The surface covered by this antibody Fv is a largely helical face, edged by strands and loops, where charged side chains lie among hydrophobic ones. It belongs to the target, a general stress protein FMN-binding split barrel domain-containing protein from Holdemania massiliensis. All structures and outcomes here are computed, and none comes from a binding measurement.

Target sequence: MKVLEDKKWIQGKWIKNQECSDLELRKRMDVFTDLLQRKKTMVCSYPSPTGMIISKAVYINFVENGKEIWINTDENAEFCQYLKSNKQVTGIIFDEESVCGVMLQGQAEFEQREAYIRKSWRSELNDWYPEGMFGGDFKVIHFTIQQIKVFFDSRETYIEL

Starting heavy-chain and light-chain variable domains: VH: EVQLQQSGAELVKPGSSVKISCKTSGDDLTVNYMNWVKQSHGKSLEWIGNINPSLDYTRYNQKFKGKATLTVDKSSSTAYIQLNSLTSEDSAVYYCARNARIDLLFFFFVMGYWGQGTTLTVSS VL: DIVMTQSPASLSASVGDTVTITCRASEFISNELTWYQQKQGGSPQLLVYAADNLADAVPSRFSGSGSGTQFSLKINRLQPEDFGTYYCQHYEQNNLAFGGGTKLEIK

Predicted starting complex, target first:
């Protein structure tokens, strides 16, 4: 993994650091992995057809290997239509209490493997998808995170995974 | 080389409290989680919880909420577990353990470094 | 909660044998399984992470395999230092689930 940029907020502006120490990188990665494991939702952003930026809250169904997440969308949702022609996704997870956050950037693919679709299913989804997880409207997305930007302790660190 | 040195064996009475220490060397205690694990005689391992001082975040296995309290003294590089209202069921070996340094991304709860264990005996 | 079931509970083998220890998850856990070794009188030590990755300094005669709900630890050409108890472990959001252990004894 590779630090692309590291900067700290000092006296009203962002100051770029020349290097990120191993200890500081570990702190940034701890924030990322902790938020990804304990937060249930993230906000995804994507362009509308007219170029307006649209944001949507999505549920994080589960995480695997520290950088792969599964989310779901409805076949008829605008987000689902965007993903049919574009794989790039930006997401953000923020925690107000500890004042830390992570922006996630990566590639999305529609999940086809039955075991992963089943693992994404939650009992409350029966109210939204009465035909079930294989009824055609429930779409599972496999999102592979490629870059992150971690905000913690007045410092932003951009990391390629 | 990460080394974890735990305090010595404890013999205590039911209803009392005990505090077990785990001193860390070769690693910055504040950067990584310290886990605590219980091993009862003839039984498997049970995860009690962990603490990361940098994130000011402590996790507990629900079974041990109210029983265990995890703390860290950064100045002495020492983590502590306090066990309250002790009964004979709390008699066990208690381990501290640090996450592995193999891959920062994938192994958040993979424990690569273990203390020697502290035997707690609760008897009347 | 996910339950990890190990089999066998104990196993007798001779130096030089090949043995296989299994771990089954009550639910699909993909590849998120860890193996530990605990020698008599010692602490657990990491052997395998993410189902099939050997930890540093672990001899290549150890191998992990499996995904989903069925996992195995294989030990080729058993050495005297390999006898002890082996535990599998899965991570949940706020709990780590250990298997009951497999005691590997000298025959």
């Amino acid at each position: 993994m590779k630090v692309l940029e590291d900067k700290k907020w000092i006296q009203g502006k962002w100051i770029k650091n020349q290097e990120c120490s191993d200890l500081e990188l570990r702190k940034r990665m701890d924030v990322f992995t902790d938020l990804l494991q304990r937060k249930k939702t993230m906000v995804c952003s994507y362009p509308s057809p007219t170029g307006m930026i649209i944001s949507k809250a999505v549920y994080i169904n589960f995480v695997e290997n520290g950088k792969e997440i599964w989310i779901n969308t409805d076949e008829n949702a605008e987000f689902c239509q965007y993903l049919k022609s574009n794989k790039q996704v930006t997401g953000i997870i923020f925690d107000e209490e500890s004042v830390c956050g992570v922006m996630l950037q990566g590639q999305a693919e529609f999940e086809q493997r039955e075991a992963y679709i089943r693992k994404s299913w939650r009992s409350e989804l029966n109210d939204w998808y009465p035909e079930g997880m294989f009824g055609g409207d429930f779409k599972v997305i496999h999102f592979t995170i490629q870059q992150i930007k971690v905000f913690f302790d007045s410092r932003e660190t951009y990391i390629e995974l | 080389e990460v080394q974890l040195q735990q305090s010595g064996a404890e013999l205590v009475k039911p209803g009392s409290s005990v505090k077990i220490s785990c001193k860390t060397s070769g690693d910055d205690l504040t950067v990584n989680y310290m886990n605590w694990v219980k091993q009862s005689h003839g039984k498997s391992l049970e995860w009690i919880g962990n603490i990361n001082p940098s994130l000011d975040y402590t996790r507990y296995n629900q079974k041990f909420k109210g029983k265990a309290t995890l703390t860290v003294d950064k100045s002495s590089s020492t983590a502590y577990i306090q066990l309250n209202s002790l009964t004979s069921e709390d008699s066990a070996v208690y381990y501290c353990a640090r996450n592995a340094r193999i891959d920062l991304l994938f192994f958040f709860f993979v424990m690569g470094y273990w203390g020697q264990g502290t035997t707690l005996t609760v008897s009347s | 909660d996910i339950v990890m079931t190990q089999s066998p509970a104990s196993l007798s083998a001779s130096v030089g044998d090949t043995v296989t220890i299994t771990c089954r998850a009550s639910e699909f856990i993909s590849n998120e399984l860890t193996w530990y070794q605990q020698k008599q009188g010692g602490s657990p030590q990491l052997l395998v992470y993410a189902a099939d990755n050997l930890a540093d300094a672990v001899p290549s005669r150890f191998s992990g395999s499996g995904s989903g709900t069925q996992f195995s630890l294989k030990i080729n050409r058993l050495q005297p230092e390999d006898f002890g108890t082996y535990y599998c472990q899965h991570y949940e959001q706020n709990n780590l689930a250990f298997g009951g252990g497999t005691k590997l004894e000298i025959k």

Numbering runs sequentially along each chain and follows no antibody scheme. Each variant is made from the current lead, the best design so far, and compared with it.

Q: What does light-chain Phe28→Thr, in CDR-L1, do to the starting design?

A: Predicted binding is reduced. The phenylalanine rests against Ala115 and Tyr116 on a target helix, and a small, polar threonine probably cannot cover that patch. The variant's placement is uncertain, so its contacts cannot be read.

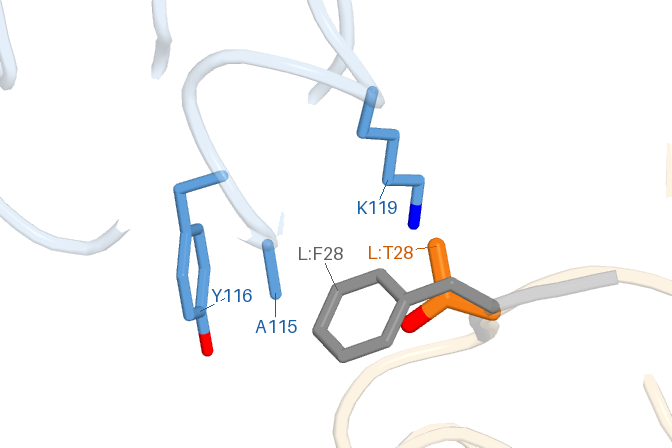
Light-chain Phe28→Thr, overlaid on the earlier pose near target Ala115, Tyr116 and Lys119, with the old side chain gray, the new one orange and target residues blue. Here and below, any dashes link polar atoms that lie close in one sampled model; the discussion ignores those that don't recur across predictions.

Q: How does heavy-chain Tyr57→Phe, in CDR-H2, compare?

A: Predicted binding is essentially unchanged, and the lead stays. The tyrosine lies against target Arg38, whereas the ring without its hydroxyl meets target Asp34. Elsewhere, light-chain Phe28 gains a backbone hydrogen bond to target Lys119, while losses include the salt bridge from heavy-chain Asp27 to target Arg26. The hydroxyl appears dispensable.

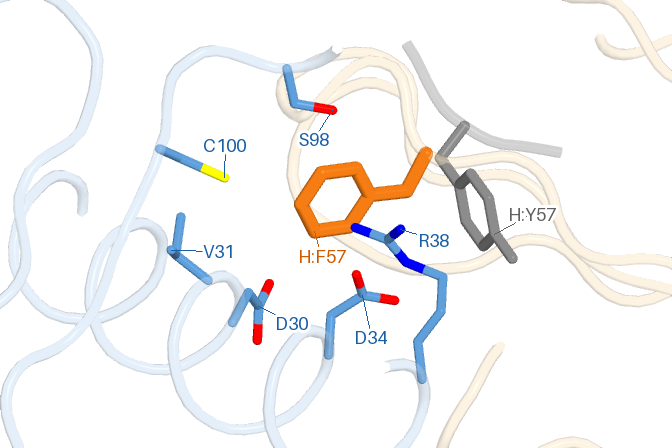
Heavy-chain Tyr57→Phe, with target Asp34, Arg38 and nearby residues.

Q: What follows from heavy-chain Arg59→Lys, in CDR-H2?

A: The variant ranks lower. Arginine forms a salt bridge with target Asp34. Lysine keeps the charge but lacks the flat guanidinium group that can donate several hydrogen bonds, so geometry may matter here. That remains tentative, because the model finds no reliable placement for the variant.

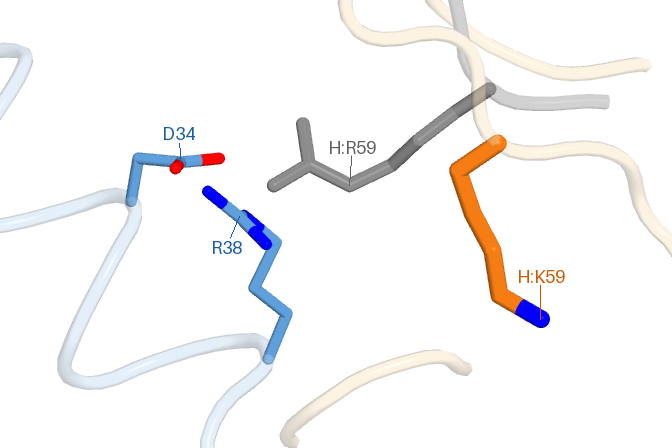
Heavy-chain Arg59→Lys, with target Asp34 and Arg38.

Q: What is the effect of heavy-chain Ser54→Leu, in CDR-H2?

A: Computed binding goes up sharply, and this variant becomes the current lead. Serine only grazes target Phe152, while leucine settles against target Lys27, Asp30 and Phe152. It plausibly fills a gap between the aromatic ring and the carbon portions of the charged residues. Heavy-chain Asn52 also gains a hydrogen bond to target Asp34, although light-chain Asn31 loses one to target Asn65.

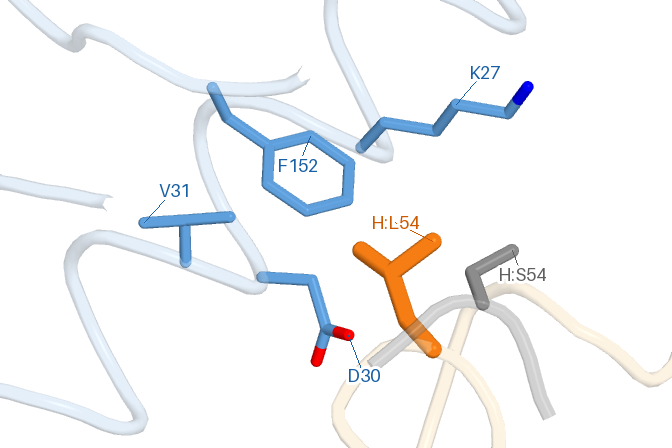
Heavy-chain Ser54→Leu, with target Lys27, Asp30, Val31 and Phe152.

Q: How does heavy-chain Phe108→Glu, in CDR-H3, fare?

A: The calculation disfavors it. Phenylalanine spans target Thr33 and Gln37, but glutamate keeps only Thr33, and heavy-chain Tyr33 stops packing against target Asp34. A broad, neutral ring probably suits this acidic helix better than another negative charge.

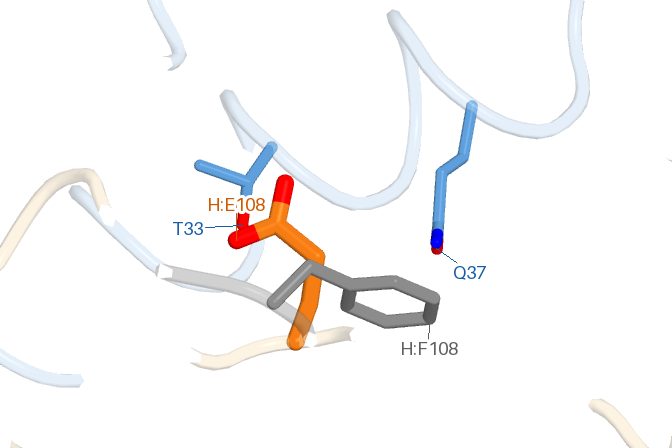
Heavy-chain Phe108→Glu, with target Thr33 and Gln37.

Q: What about heavy-chain Phe109→Pro, also in CDR-H3?

A: By the model, the variant is less likely to bind. The phenylalanine only brushes target Gln37, and proline makes no consistent contact. However, heavy-chain Phe108 also loses Gln37, and light-chain Glu32 loses target Glu64. Proline restricts the backbone, so it may reshape the loop and displace its neighbours.

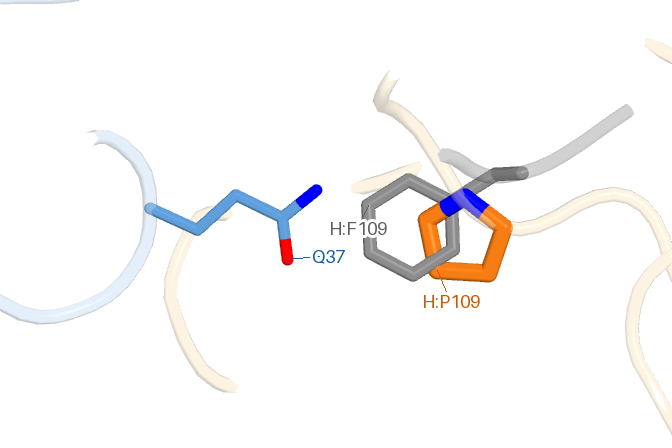
Heavy-chain Phe109→Pro, with target Gln37.

Q: Where does light-chain Phe28→Tyr place the design?

A: It ranks below the current lead. Both rings lie against target Ala115 and Tyr116, so the contacts do not explain the difference. One possibility is that the added hydroxyl is partly buried without a partner.

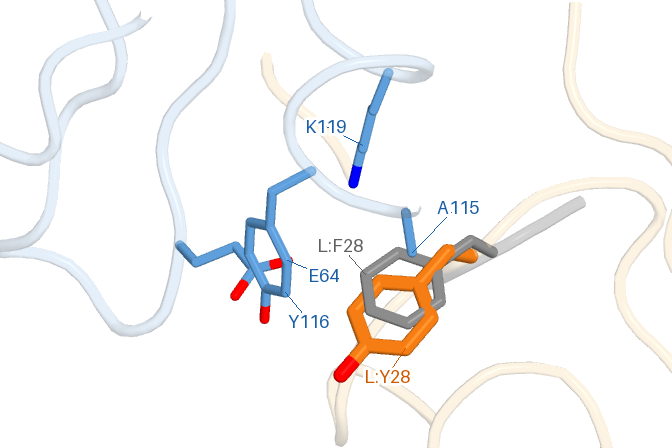
Light-chain Phe28→Tyr, with target Glu64, Ala115, Tyr116 and Lys119.

Q: What happens with heavy-chain Leu54→Met?

A: Computed binding goes down. Methionine keeps target Lys27 and Phe152 but loses Asp30. Heavy-chain Asn52 loses its hydrogen bonds to target Asp30 and Asp34, and heavy-chain Leu55 leaves target Val31. Both side chains are hydrophobic, which suggests that leucine's branched shape helps seat the loop.

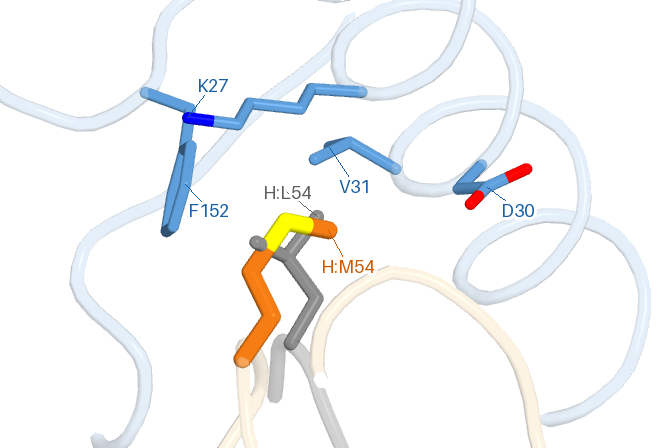
Heavy-chain Leu54→Met, with target Lys27, Asp30, Val31 and Phe152.

Q: How does the model respond to light-chain Phe28→Asn?

A: Predicted binding is greatly reduced. Where the ring covers target Ala115 and Tyr116, asparagine only skims Ala115 and Lys119. Light-chain Tyr91 picks up target Gln37, but heavy-chain Leu54 loses target Asp30. As with threonine, a short polar side chain seems unable to stand in for a large nonpolar one.

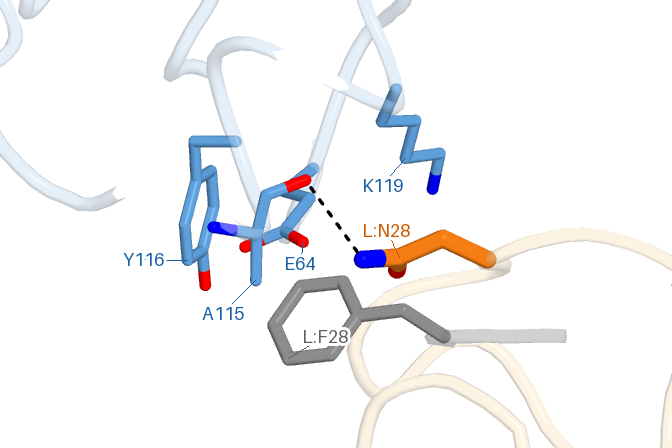
Light-chain Phe28→Asn, with target Glu64, Ala115, Tyr116 and Lys119.

Q: What does light-chain Ile29→Leu, in CDR-L1, do?

A: The variant ranks about level with the lead and is not kept. Isoleucine sits at the fringe of target Glu64 and Lys119, and leucine grazes only Lys119. Light-chain Phe28 gains packing against that lysine, while heavy-chain Leu55 loses target Val31. So peripheral a position apparently accepts either isomer.

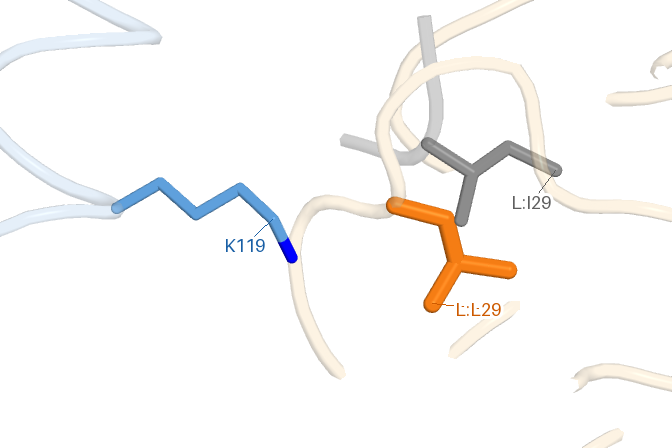
Light-chain Ile29→Leu, with target Lys119.

Q: How do light-chain Phe28→Tyr and Asn31→His, both in CDR-L1, perform together?

A: The pair is disfavored by the calculation. The tyrosine keeps target Tyr116 and makes a backbone hydrogen bond to Lys119, but loses Ala115. The histidine hydrogen-bonds to target Asn65, which the asparagine scarcely reaches. Meanwhile heavy-chain Asn52 and Leu54 lose their contacts with target Asp30, and light-chain Glu32 loses target Glu64. Tyrosine alone also ranks lower, so histidine does not rescue it, though its own effect is unknown.

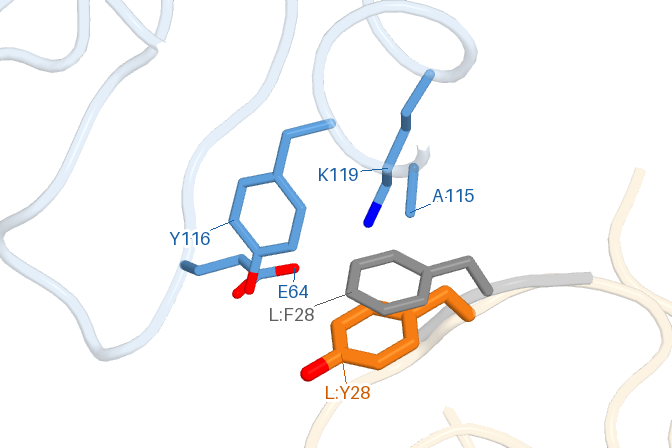
Light-chain Phe28→Tyr, with target Glu64, Ala115, Tyr116 and Lys119.

Q: What comes of combining heavy-chain Tyr33→His, in CDR-H1, with heavy-chain Phe107→Tyr, in CDR-H3?

A: Predicted binding is improved, and both replacements join Leu54 in the current lead. The old tyrosine hydrogen-bonds to target Asp34, whereas histidine bonds to Asp30, one helical turn away. Heavy-chain position 107, previously without a lasting contact, now packs against that same Asp30. Light-chain Glu32 also gains a salt bridge to target Lys119. Polar rings may suit the exposed aspartate, but neither replacement is tested alone, so neither can take the credit.

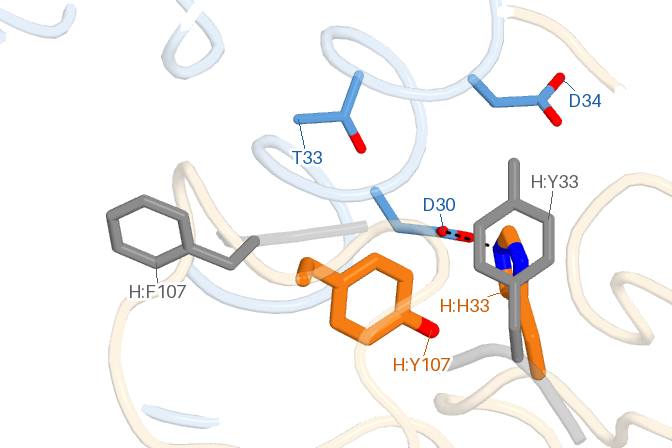
Heavy-chain Tyr33→His and Phe107→Tyr, with target Asp30, Thr33 and Asp34.

Q: What is the result of heavy-chain Leu54→Asp with Tyr57→Pro?

A: The variant ranks far lower. Aspartate gives up leucine's packing and only brushes target Ser98 and Phe152, while proline loses target Arg38 and finds no stable substitute. Heavy-chain Asn52 loses its bond to target Asp34. New contacts, including a backbone hydrogen bond from heavy-chain Asp56 to target Arg38, do not compensate. Lost packing and a constrained backbone could both contribute.

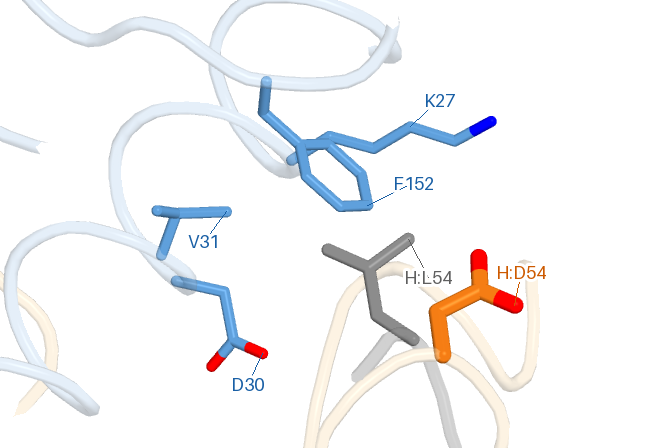
Heavy-chain Leu54→Asp, with target Lys27, Asp30, Val31 and Phe152.

Q: And heavy-chain Leu54→Tyr with Tyr57→His?

A: Computed binding drops steeply. The new tyrosine touches target Lys27, Val31 and Phe152 and hydrogen-bonds to Arg28, but no longer meets Asp30. Histidine keeps the contact with target Arg38. Also lost are the bond from heavy-chain Asn52 to target Asp34 and the salt bridge from light-chain Glu32 to target Lys119. The bulkier ring at heavy-chain 54 may shift the loop, although the two replacements cannot be separated.

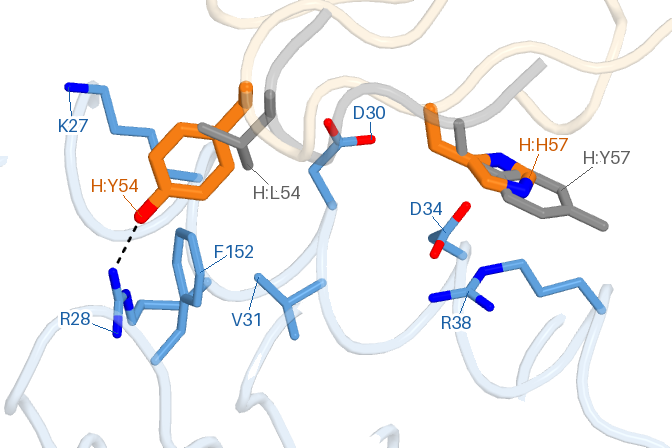
Heavy-chain Leu54→Tyr and Tyr57→His, with target Lys27, Arg28, Asp30, Val31, Arg38 and Phe152.

Q: What does heavy-chain Leu54→Asp do by itself?

A: It makes the design less likely to bind, by the model. Leucine's packing gives way to a carboxylate close to target Asp30, where repulsion is expected. Heavy-chain Asp27 loses its salt bridge to target Arg26, and heavy-chain Val31 leaves target Leu23 and Lys27. The fall is smaller than with Tyr57→Pro included, suggesting that proline adds its own cost.

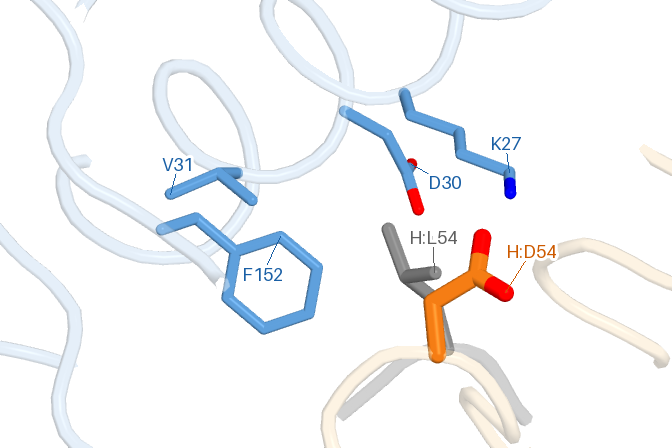
Heavy-chain Leu54→Asp, with target Lys27, Asp30, Val31 and Phe152.

Q: How does light-chain Phe28→Met with Ser30→His, in CDR-L1, compare?

A: Predicted binding is about unchanged, so the lead stands. Methionine loses target Ala115 but keeps Tyr116 and makes a backbone hydrogen bond to Lys119. Serine's hydrogen bonds to target Glu64 and Tyr116 are exchanged for histidine's packing on Glu64 and bond to Asn65. Salt bridges to target Arg26 and Lys119 disappear, while heavy-chain Leu55 and Leu105 gain contacts with target Ser98 and Met1, respectively. Methionine may be an adequate nonpolar substitute, or histidine may offset its cost.

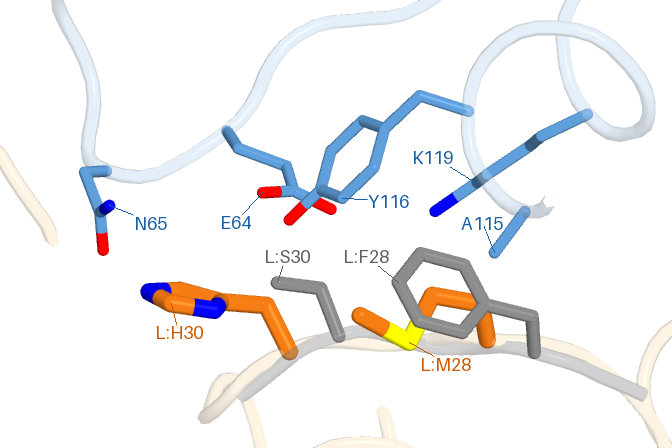
Light-chain Phe28→Met and Ser30→His, with target Glu64, Asn65, Ala115, Tyr116 and Lys119.

Q: What happens with heavy-chain Arg101→Leu, in CDR-H3?

A: The calculation favors it, and it becomes the current lead. The arginine packs against target Arg26, bringing like charges together. Leucine keeps the packing and probably relieves the repulsion. Light-chain Glu32 trades its salt bridge to target Lys119 for a hydrogen bond to the backbone of target Asn65. Light-chain Phe28 and Ser30 gain contacts with target Lys119 and Glu64, respectively, while heavy-chain Leu105 loses target Gly66.

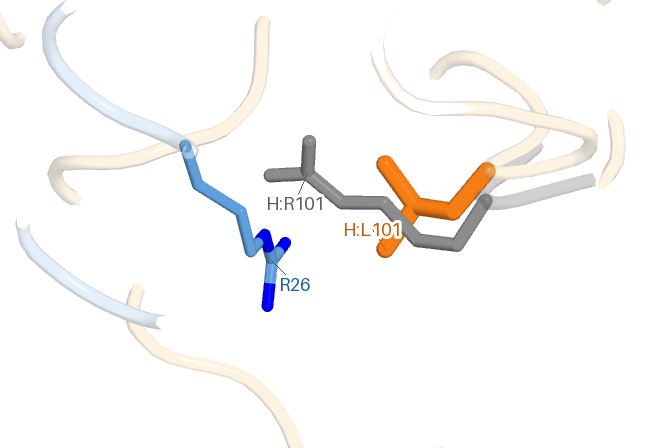
Heavy-chain Arg101→Leu, with target Arg26.

The best design overall carries heavy-chain Tyr33→His, Ser54→Leu, Arg101→Leu and Phe107→Tyr, with the light chain unchanged. It ranks far above the start, and its interface is predicted with confidence.

Final sequences: VH: EVQLQQSGAELVKPGSSVKISCKTSGDDLTVNHMNWVKQSHGKSLEWIGNINPLLDYTRYNQKFKGKATLTVDKSSSTAYIQLNSLTSEDSAVYYCARNALIDLLFYFFVMGYWGQGTTLTVSS VL: DIVMTQSPASLSASVGDTVTITCRASEFISNELTWYQQKQGGSPQLLVYAADNLADAVPSRFSGSGSGTQFSLKINRLQPEDFGTYYCQHYEQNNLAFGGGTKLEIK

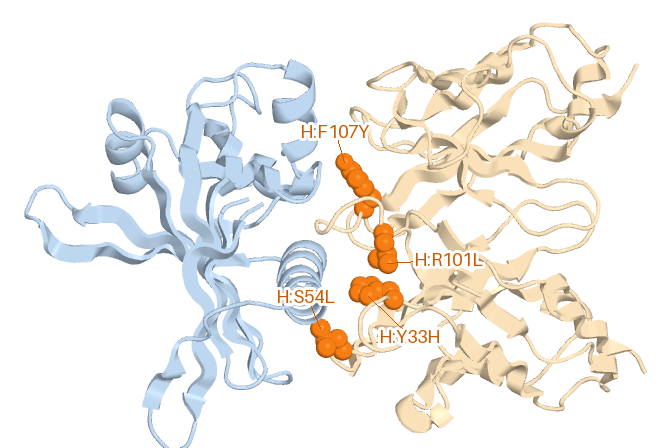
The whole final complex, with the target pale blue, the binder pale orange and side chains that differ from the start as orange spheres.

The predictions favor a binder that grips the target helix running from Leu23 to Arg38. They call for a branched hydrophobic leucine at heavy-chain 54 against target Lys27, Asp30 and Phe152, and a neutral leucine at heavy-chain 101 beside target Arg26, which pairs with heavy-chain Asp27. The target's Asp30 and Asp34 take hydrogen-bond donors from heavy-chain His33, Asn52 and Arg59. His33 is supported only together with heavy-chain Tyr107, which is not among the final model's main contacts.

Aromatic rings are favored at heavy-chain 57 and at heavy-chain 108, the latter over target Thr33 and Gln37. Heavy-chain Leu104 and Leu105 cover target Met29, though neither is varied. At light-chain 28, a large nonpolar side chain suits target Ala115 and Tyr116, with phenylalanine the best supported.

The calculations advise against like charges beside target Arg26 or Asp30, methionine at heavy-chain 54, lysine at heavy-chain 59, glutamate at heavy-chain 108, and threonine, asparagine or tyrosine at light-chain 28. They also disfavor proline at heavy-chain 109 and, on evidence from paired replacements only, proline at heavy-chain 57 and tyrosine at heavy-chain 54.